Sequence edits to a minibinder against an HTH merR-type domain-containing protein

The target was an HTH merR-type domain-containing protein.

Target sequence: MTAGTPLGRIDDDDYPAYTMGRAAEMLGTTPAFLRALGEARLITPLRSEGGHRRYSRYQLRIAARAREMVDQGTAIEAACRIIILEDQLEEAQRINEELRSGGAEASGDSSGSGRPAR

Starting binder sequence: SIRLLAEYEEEDGIRLYEVAAPERRLSFMLYVNAETGRAKVYIEGPDGEELSAIEEDLPPNPSPADVIALVRRLVRRQ

Here is the predicted structure of the unmutated complex.
């Protein structure tokens, strides 16, 4: 079987799979747009096995959110800031809900949060 | 020598290949439609800059050897 069987599938949204050119093509946008998102610190490219800059599926979804907002007339810097703040708010709300729902039931490995980079 | 660094598959039957050609200081990222063999090839230089993005053909359901052979041909074209 190919290396693309279940053992080789990309199930990790954080895996650095896409070059800038490929990411731009998949999003229907330009490398310049993706560079602008990096300058605004919304998306920092990851590194591939060979050490080259790559984007993950998660980052492509974030870029798509930014492009949609820009297409609707939001300045790119504002779109990036809104997305960053929305993600921070969601994380804070998740933490609050976890604490309010009585984290005492989460005995054991609660200290070992291995949340991947976005 | 030319080395396959990574091979994996995403949904929709697209296979991803990362191939190093260190003697020429080139890196190749290939996105291959496994059903047709049609490939989009992104060629990067030593500083990670994209040098070109081209389309090439492989046999349908290509083997890793087919991918290496394609990269070898592309390296010779430099």
């Amino acid at each position: 079987m190919t290396a693309g069987t279940p053992l080789g599938r990309i199930d990790d949204d954080d895996y650095p799979a896409y070059t800038m050119g490929r990411a731009a093509e998949m999003l229907g946008t330009t490398p310049a747009f993706l560079r602008a998102l990096g300058e605004a610190r919304l998306i920092t490219p990851l590194r591939s096995e060979g050490g080259h800059r790559r984007y993950s599926r998660y980052q492509l979804r974030i870029a798509a959110r930014a492009r949609e907002m820009v297409d609707q007339g939001t300045a790119i810097e504002a779109a990036c800031r809104i997305i960053i703040l929305e993600d921070q708010l969601e994380e804070a709300q998740r933490i609050n809900e976890e604490l309010r729902s009585g984290g005492a039931e989460a005995s054991g490995d609660s200290s070992g949060s291995g949340r991947p980079a976005r | 020598s030319i080395r396959l660094l990574a091979e994996y598959e995403e949904e929709d039957g697209i296979r991803l290949y990362e191939v190093a050609a260190p003697e020429r200081r080139l890196s190749f990222m290939l996105y291959v439609n496994a059903e047709t063999g049609r490939a989009k090839v992104y060629i990067e230089g030593p500083d990670g800059e994209e040098l070109s993005a081209i389309e090439e053909d492989l046999p349908p359901n290509p083997s890793p050897a087919d991918v290496i052979a394609l990269v070898r041909r592309l390296v010779r074209r430099q």

All structures and binding outcomes described here were computational predictions, not measurements.

1. The first variant was E9D/G48A. Binder E9, on the first strand, shared a backbone hydrogen bond with target I10, while loop residue G48 grazed target H52. The pair was predicted to be detrimental to binding. No reliable pose emerged, and either edit could have been responsible. The starting design remained the incumbent.

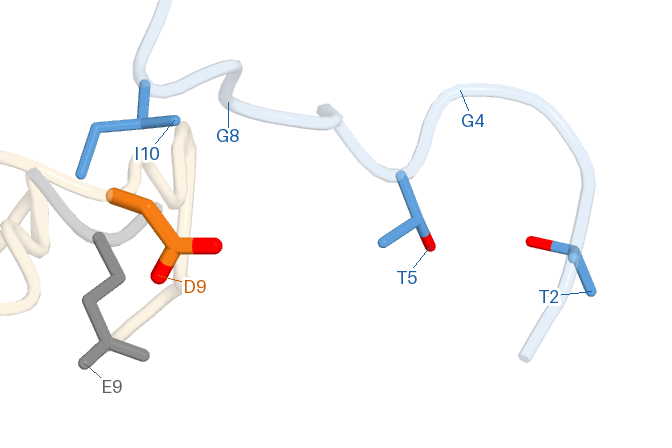
The E9D site near target G8 and I10, with the old side chain gray, the new one orange and target residues blue. The close-ups each come from a single predicted structure, whose polar contacts are dashed; only those that persist from model to model count as bonds in the text.

2. In E10L/K40R, binder E10 had hydrogen-bonded to and packed against target Y18, and K40, on the fourth strand, had paired with target E25 close to the like-charged R22. Affinity was estimated to be higher than the incumbent's, and both edits were carried forward. L10 still lay against Y18, and R40 kept the salt bridge without the close approach to R22. A nonpolar partner for the ring, reduced repulsion, or both may have helped.

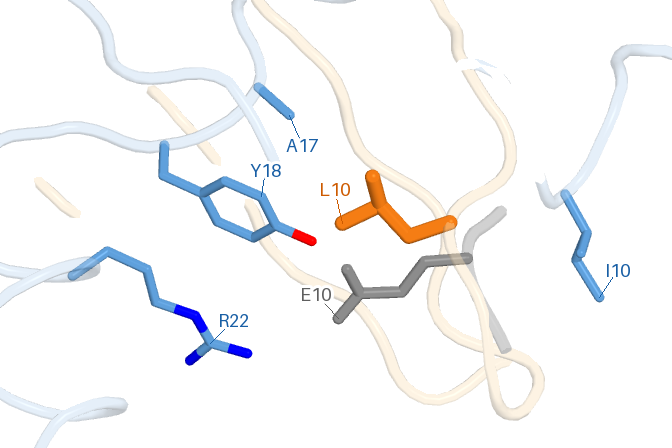
E10L beside target I10, Y18 and R22.

3. L10M/M29W changed the leucine against target Y18 and a third-strand methionine resting on target T19 and R54. The model anticipated far weaker binding than the incumbent's. M10 retained Y18 and W29 additionally reached target A17 and S48, but binder Y31 lost its packing on Y18. The bulky indole may have disturbed its neighbour, although L10M could also have contributed.

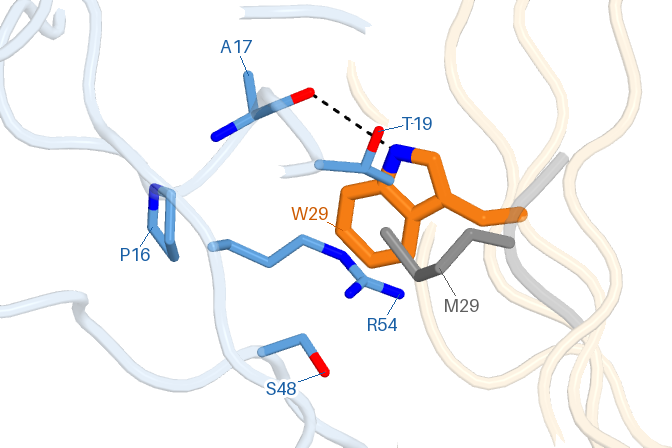
M29W among target A17, T19, S48 and R54.

4. M29F alone replaced the same methionine on target T19 and R54. For binding, the edit was computed to be detrimental, and it was dropped. F29 kept both partners and added target H52, which also gained hydrogen bonds from binder S27 and E44. These additions did not explain the decline; perhaps flexible methionine fitted the site better than a rigid ring.

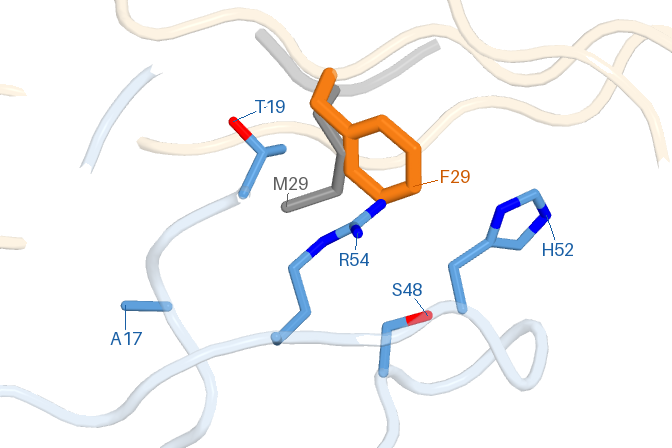
M29F near target T19, H52 and R54.

5. G48A was applied alone to the loop glycine that skimmed target H52. The estimated affinity exceeded the incumbent's, and the edit was retained. A48 formed a backbone hydrogen bond with target G50 and packed on G51, while binder G45 and E49 gained backbone hydrogen bonds to H52. Binder E18 lost its links to target S48 and E49. Alanine probably steadied the loop. The result also cast suspicion on E9D in the first variant, although the background differed.

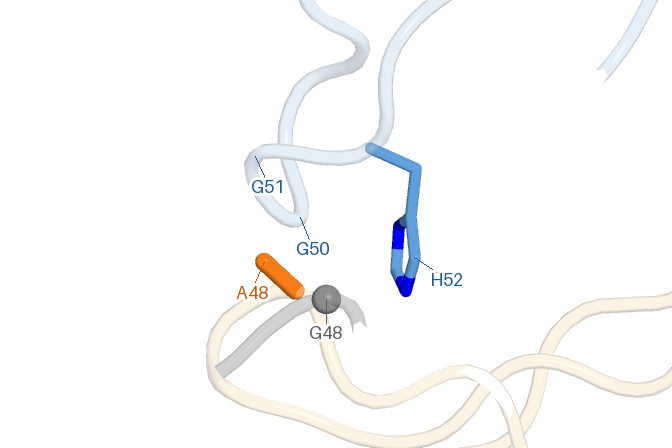
G48A alongside target G50, G51 and H52.

6. Y31H altered a third-strand tyrosine that hydrogen-bonded to the backbone of target A17 and T19 and packed on Y18 and R22. Binding was expected to be much weaker than the incumbent's. The complex could not be modelled with confidence. Histidine was probably too short to reach the backbone groups while covering the adjacent side chains.

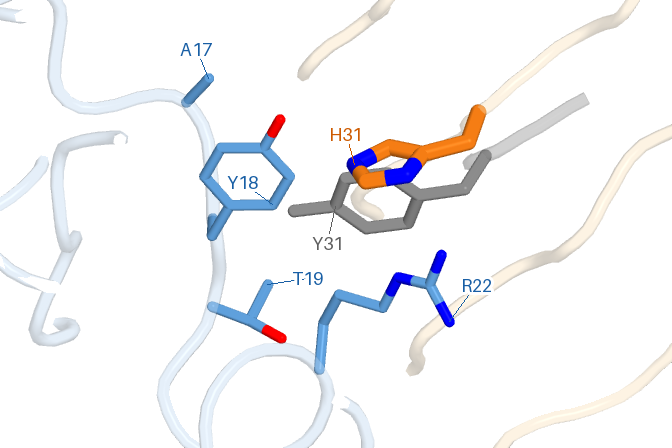
Y31H with target A17, Y18, T19 and R22.

7. Y42W/E44H/A48L followed. On the fourth strand, binder Y42 lay on target G21 and R22 and hydrogen-bonded to E25, and E44 packed on target H52 and formed a salt bridge with R54. Binder A48 met target G50 and G51. The combination was predicted to be strongly detrimental, and it gave no dependable pose. Added bulk and the loss of an acid were both plausible causes.

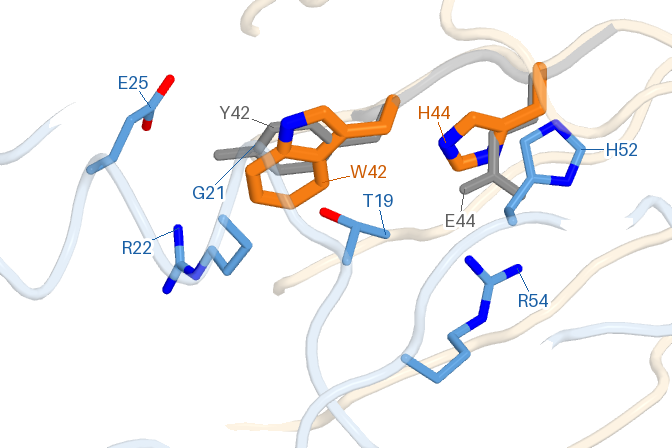
Y42W and E44H overlaid on the earlier design's pose, near target G21, R22, E25, H52 and R54.

8. E11K reversed the charge of a binder loop residue that packed against target R57 and formed a salt bridge with it. Affinity was estimated to be far below the incumbent's. The binder adopted a different pose, with K11 against target E77. Placing a positive charge opposite R57 probably destabilized the original arrangement.

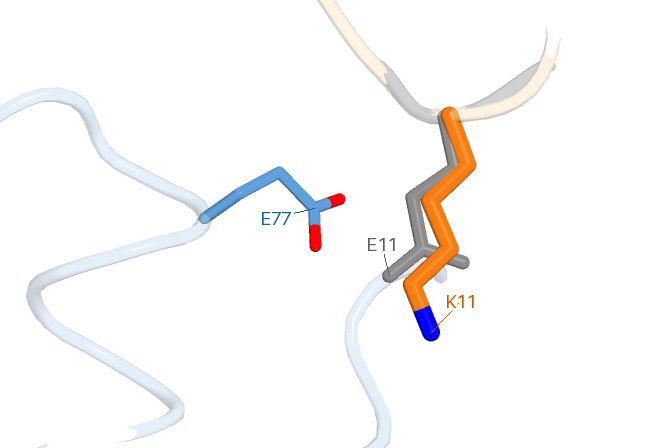
E11K near target E77, with the old binder overlaid on the new pose.

9. In E7R/L16M/E44R, binder E7 had only brushed target T5 and P6, L16 on the second strand had packed on target A17, and E44 had engaged target H52 and R54. The variant was expected to bind far more weakly than the incumbent. No convincing pose was found. An arginine facing R54 was a likely source of repulsion, but its effect was not isolated.

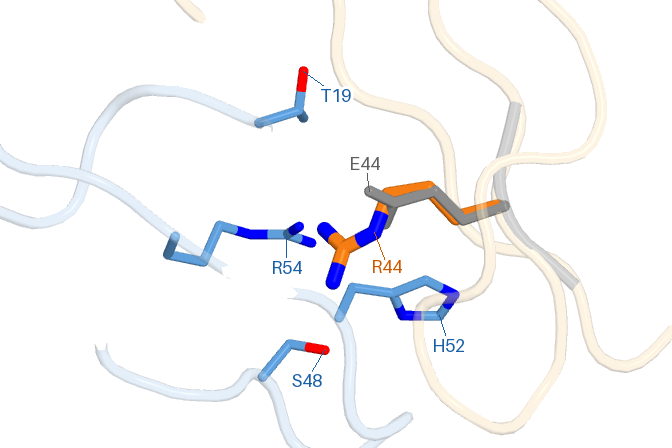
E44R overlaid on the earlier design's pose, near target H52 and R54.

10. E44L alone replaced the glutamate that contacted target H52 and R54. In the prediction, the edit was highly detrimental to binding, and the binder could not be placed reliably. Leucine offered packing surface but no charge, which suggested that the salt bridge with R54 was central to the interface.

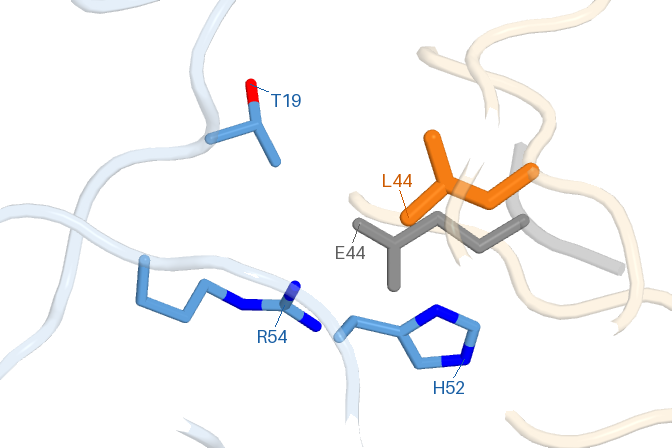
E44L beside target T19, H52 and R54.

11. E7L/Y42S changed the glutamate at the edge of target T5 and P6 and the tyrosine spanning target G21, R22 and E25. Its estimated affinity was much lower than the incumbent's, with no trustworthy pose. Since E7 contributed little contact, removal of the tyrosine ring from the target helix was the likelier cause, though an unconfirmed one.

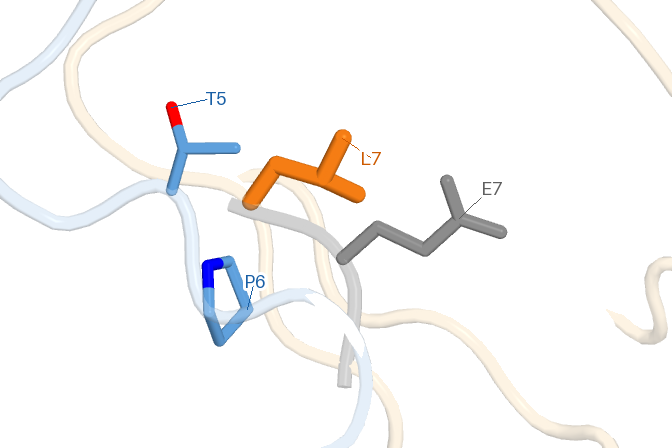
E7L next to target T5 and P6.

12. R40K/E44L restored lysine at the binder position paired with target E25 and removed the acid facing target H52 and R54. Binding was predicted to fall far short of the incumbent's, again without a credible pose. E44L alone had done the same, so little could be learned about lysine.

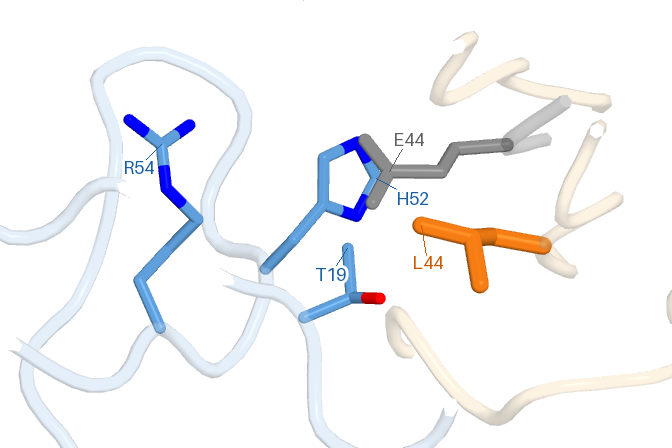
E44L with target T19, H52 and R54.

13. In M29Y/Y42D/G45D, binder M29 had rested on target T19 and R54, Y42 had spanned target G21, R22 and E25, and the G45 backbone had hydrogen-bonded to target H52. The set was computed to be severely detrimental to binding. Y29 kept the methionine's partners, but D42 engaged T19 in place of the helix, and D45 scarcely reached H52. Binder A48 also lost target G50 and G51. Poorer coverage of the helix and a displaced loop could both have mattered.

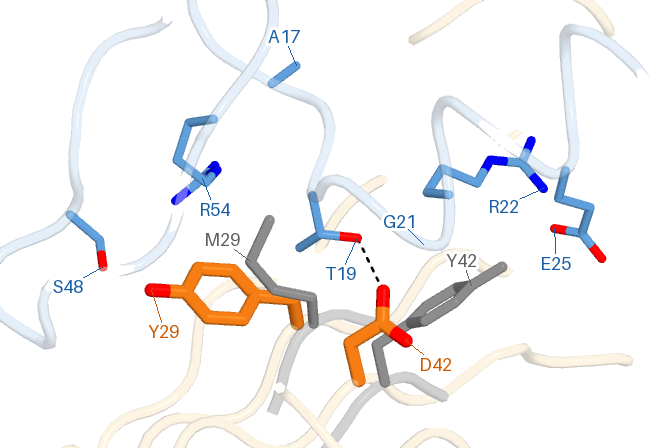
Y42D and M29Y among target T19, G21, R22, E25 and R54.

14. E11R/M29F/E49P altered the binder's salt bridge to target R57, its methionine on target T19 and R54, and a loop residue with a backbone hydrogen bond to target H52. Affinity was estimated to be far lower than the incumbent's, and the pose was uncertain. Charge reversal at position 11 and M29F had each been unfavorable alone, so the effect of the proline remained unknown.

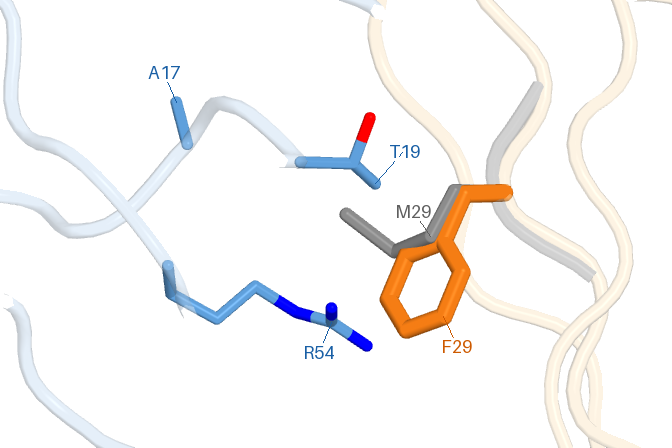
M29F overlaid on the earlier design's pose, near target A17, T19 and R54.

15. In L4P/Y8L/N33D, binder L4 and N33 had made no persistent target contact. Y8, on the first strand, had hydrogen-bonded to the backbone of target R9 and D12 and packed on R9, I10 and Y15. The variant was expected to bind more strongly than the incumbent, and all three edits were adopted. L8 kept only Y15, while P4 and D33 stayed off the interface. Binder E49 gained a salt bridge with target R35, Y42 reached target T19, and A48 packed on target H52, although the A48 and E49 backbone bonds to target G50 and H52 disappeared. A small repositioning may have helped, but no single edit could be credited.

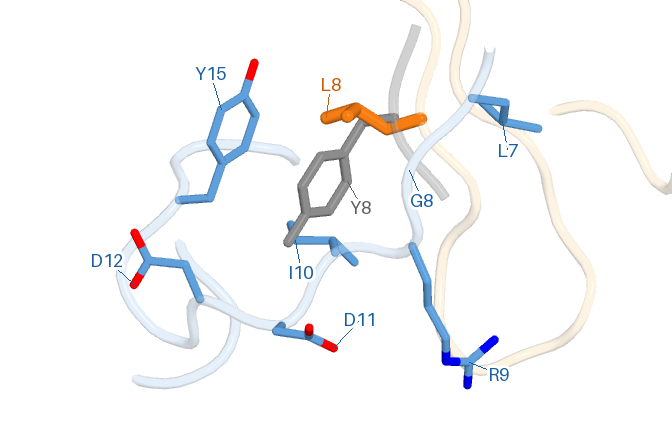
Y8L near target R9, I10, D12 and Y15.

16. E18A/A48V/E50D changed a second-strand glutamate paired with target R54, the alanine on target G51 and H52, and a loop glutamate that grazed H52. Together they were predicted to be very detrimental to binding. A18 and D50 made no lasting contact, V48 only skimmed H52, and binder E49 lost its salt bridges with target R35 and R53. The loss of charge pairing probably mattered, and the branched valine may have shifted the loop.

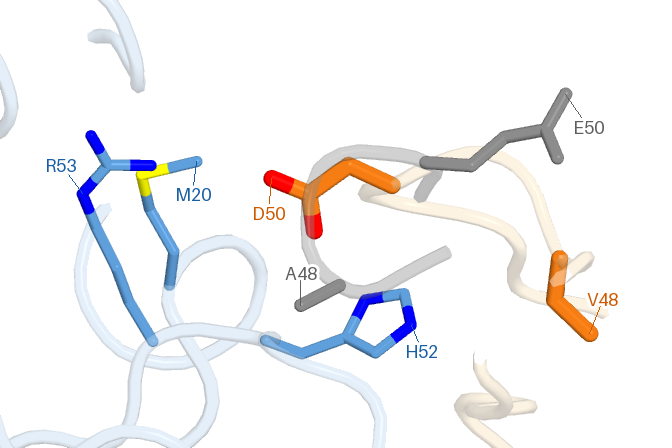
A48V and E50D near target M20, H52 and R53, with the old binder overlaid on the new pose.

17. Y42F/E44Q removed the hydroxyl that bonded to target E25, from a ring lying on target T19, G21 and R22, and neutralized the glutamate at target H52 and R54. The estimated affinity was far beneath the incumbent's, and no reliable pose was obtained. Both edits largely preserved shape, suggesting that the hydroxyl, the charge, or both were needed.

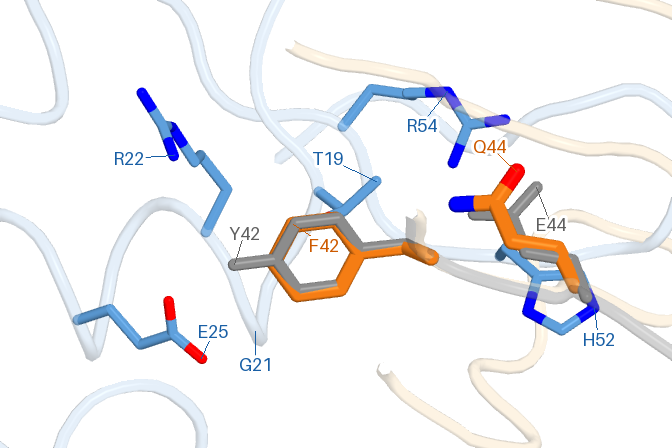
Y42F and E44Q overlaid on the earlier design's pose, near target R22, E25, H52 and R54.

The best design was variant 15, which carried L4P/Y8L/E10L/N33D/K40R/G48A. It was predicted to bind far better than the starting design, with a confidently modelled interface.

Final binder sequence: SIRPLAELELEDGIRLYEVAAPERRLSFMLYVDAETGRARVYIEGPDAEELSAIEEDLPPNPSPADVIALVRRLVRRQ

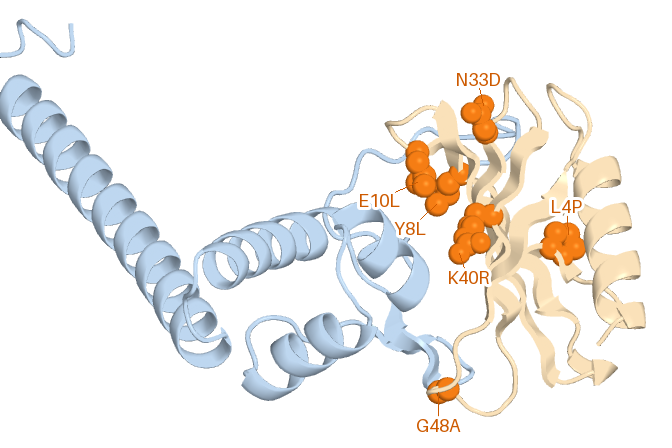
The final complex, with the target pale blue, the binder pale orange and side chains differing from the start as orange spheres.

The predictions favored a binder that met the target's arginines with acids: E44 and E18 at target R54, E11 at R57, and E49 at R35, R47 and R53. Single edits supported this for binder E11 and E44. They also supported Y31, which reached the target backbone at A17 and T19, methionine over phenylalanine at position 29, and alanine over glycine at position 48. Combined edits pointed less firmly to keeping binder E9 against the target's N-terminal loop and Y42 across its helix at G21, R22 and E25. Binder L8 on target Y15, L10 on target Y18 and R40 at target E25 were all accommodated. The changes to avoid, by these predictions, were reversing or removing the paired acids, replacing the interface tyrosines at 31 and 42, placing a ring at 29 and, tentatively, exceeding the size of alanine at 48.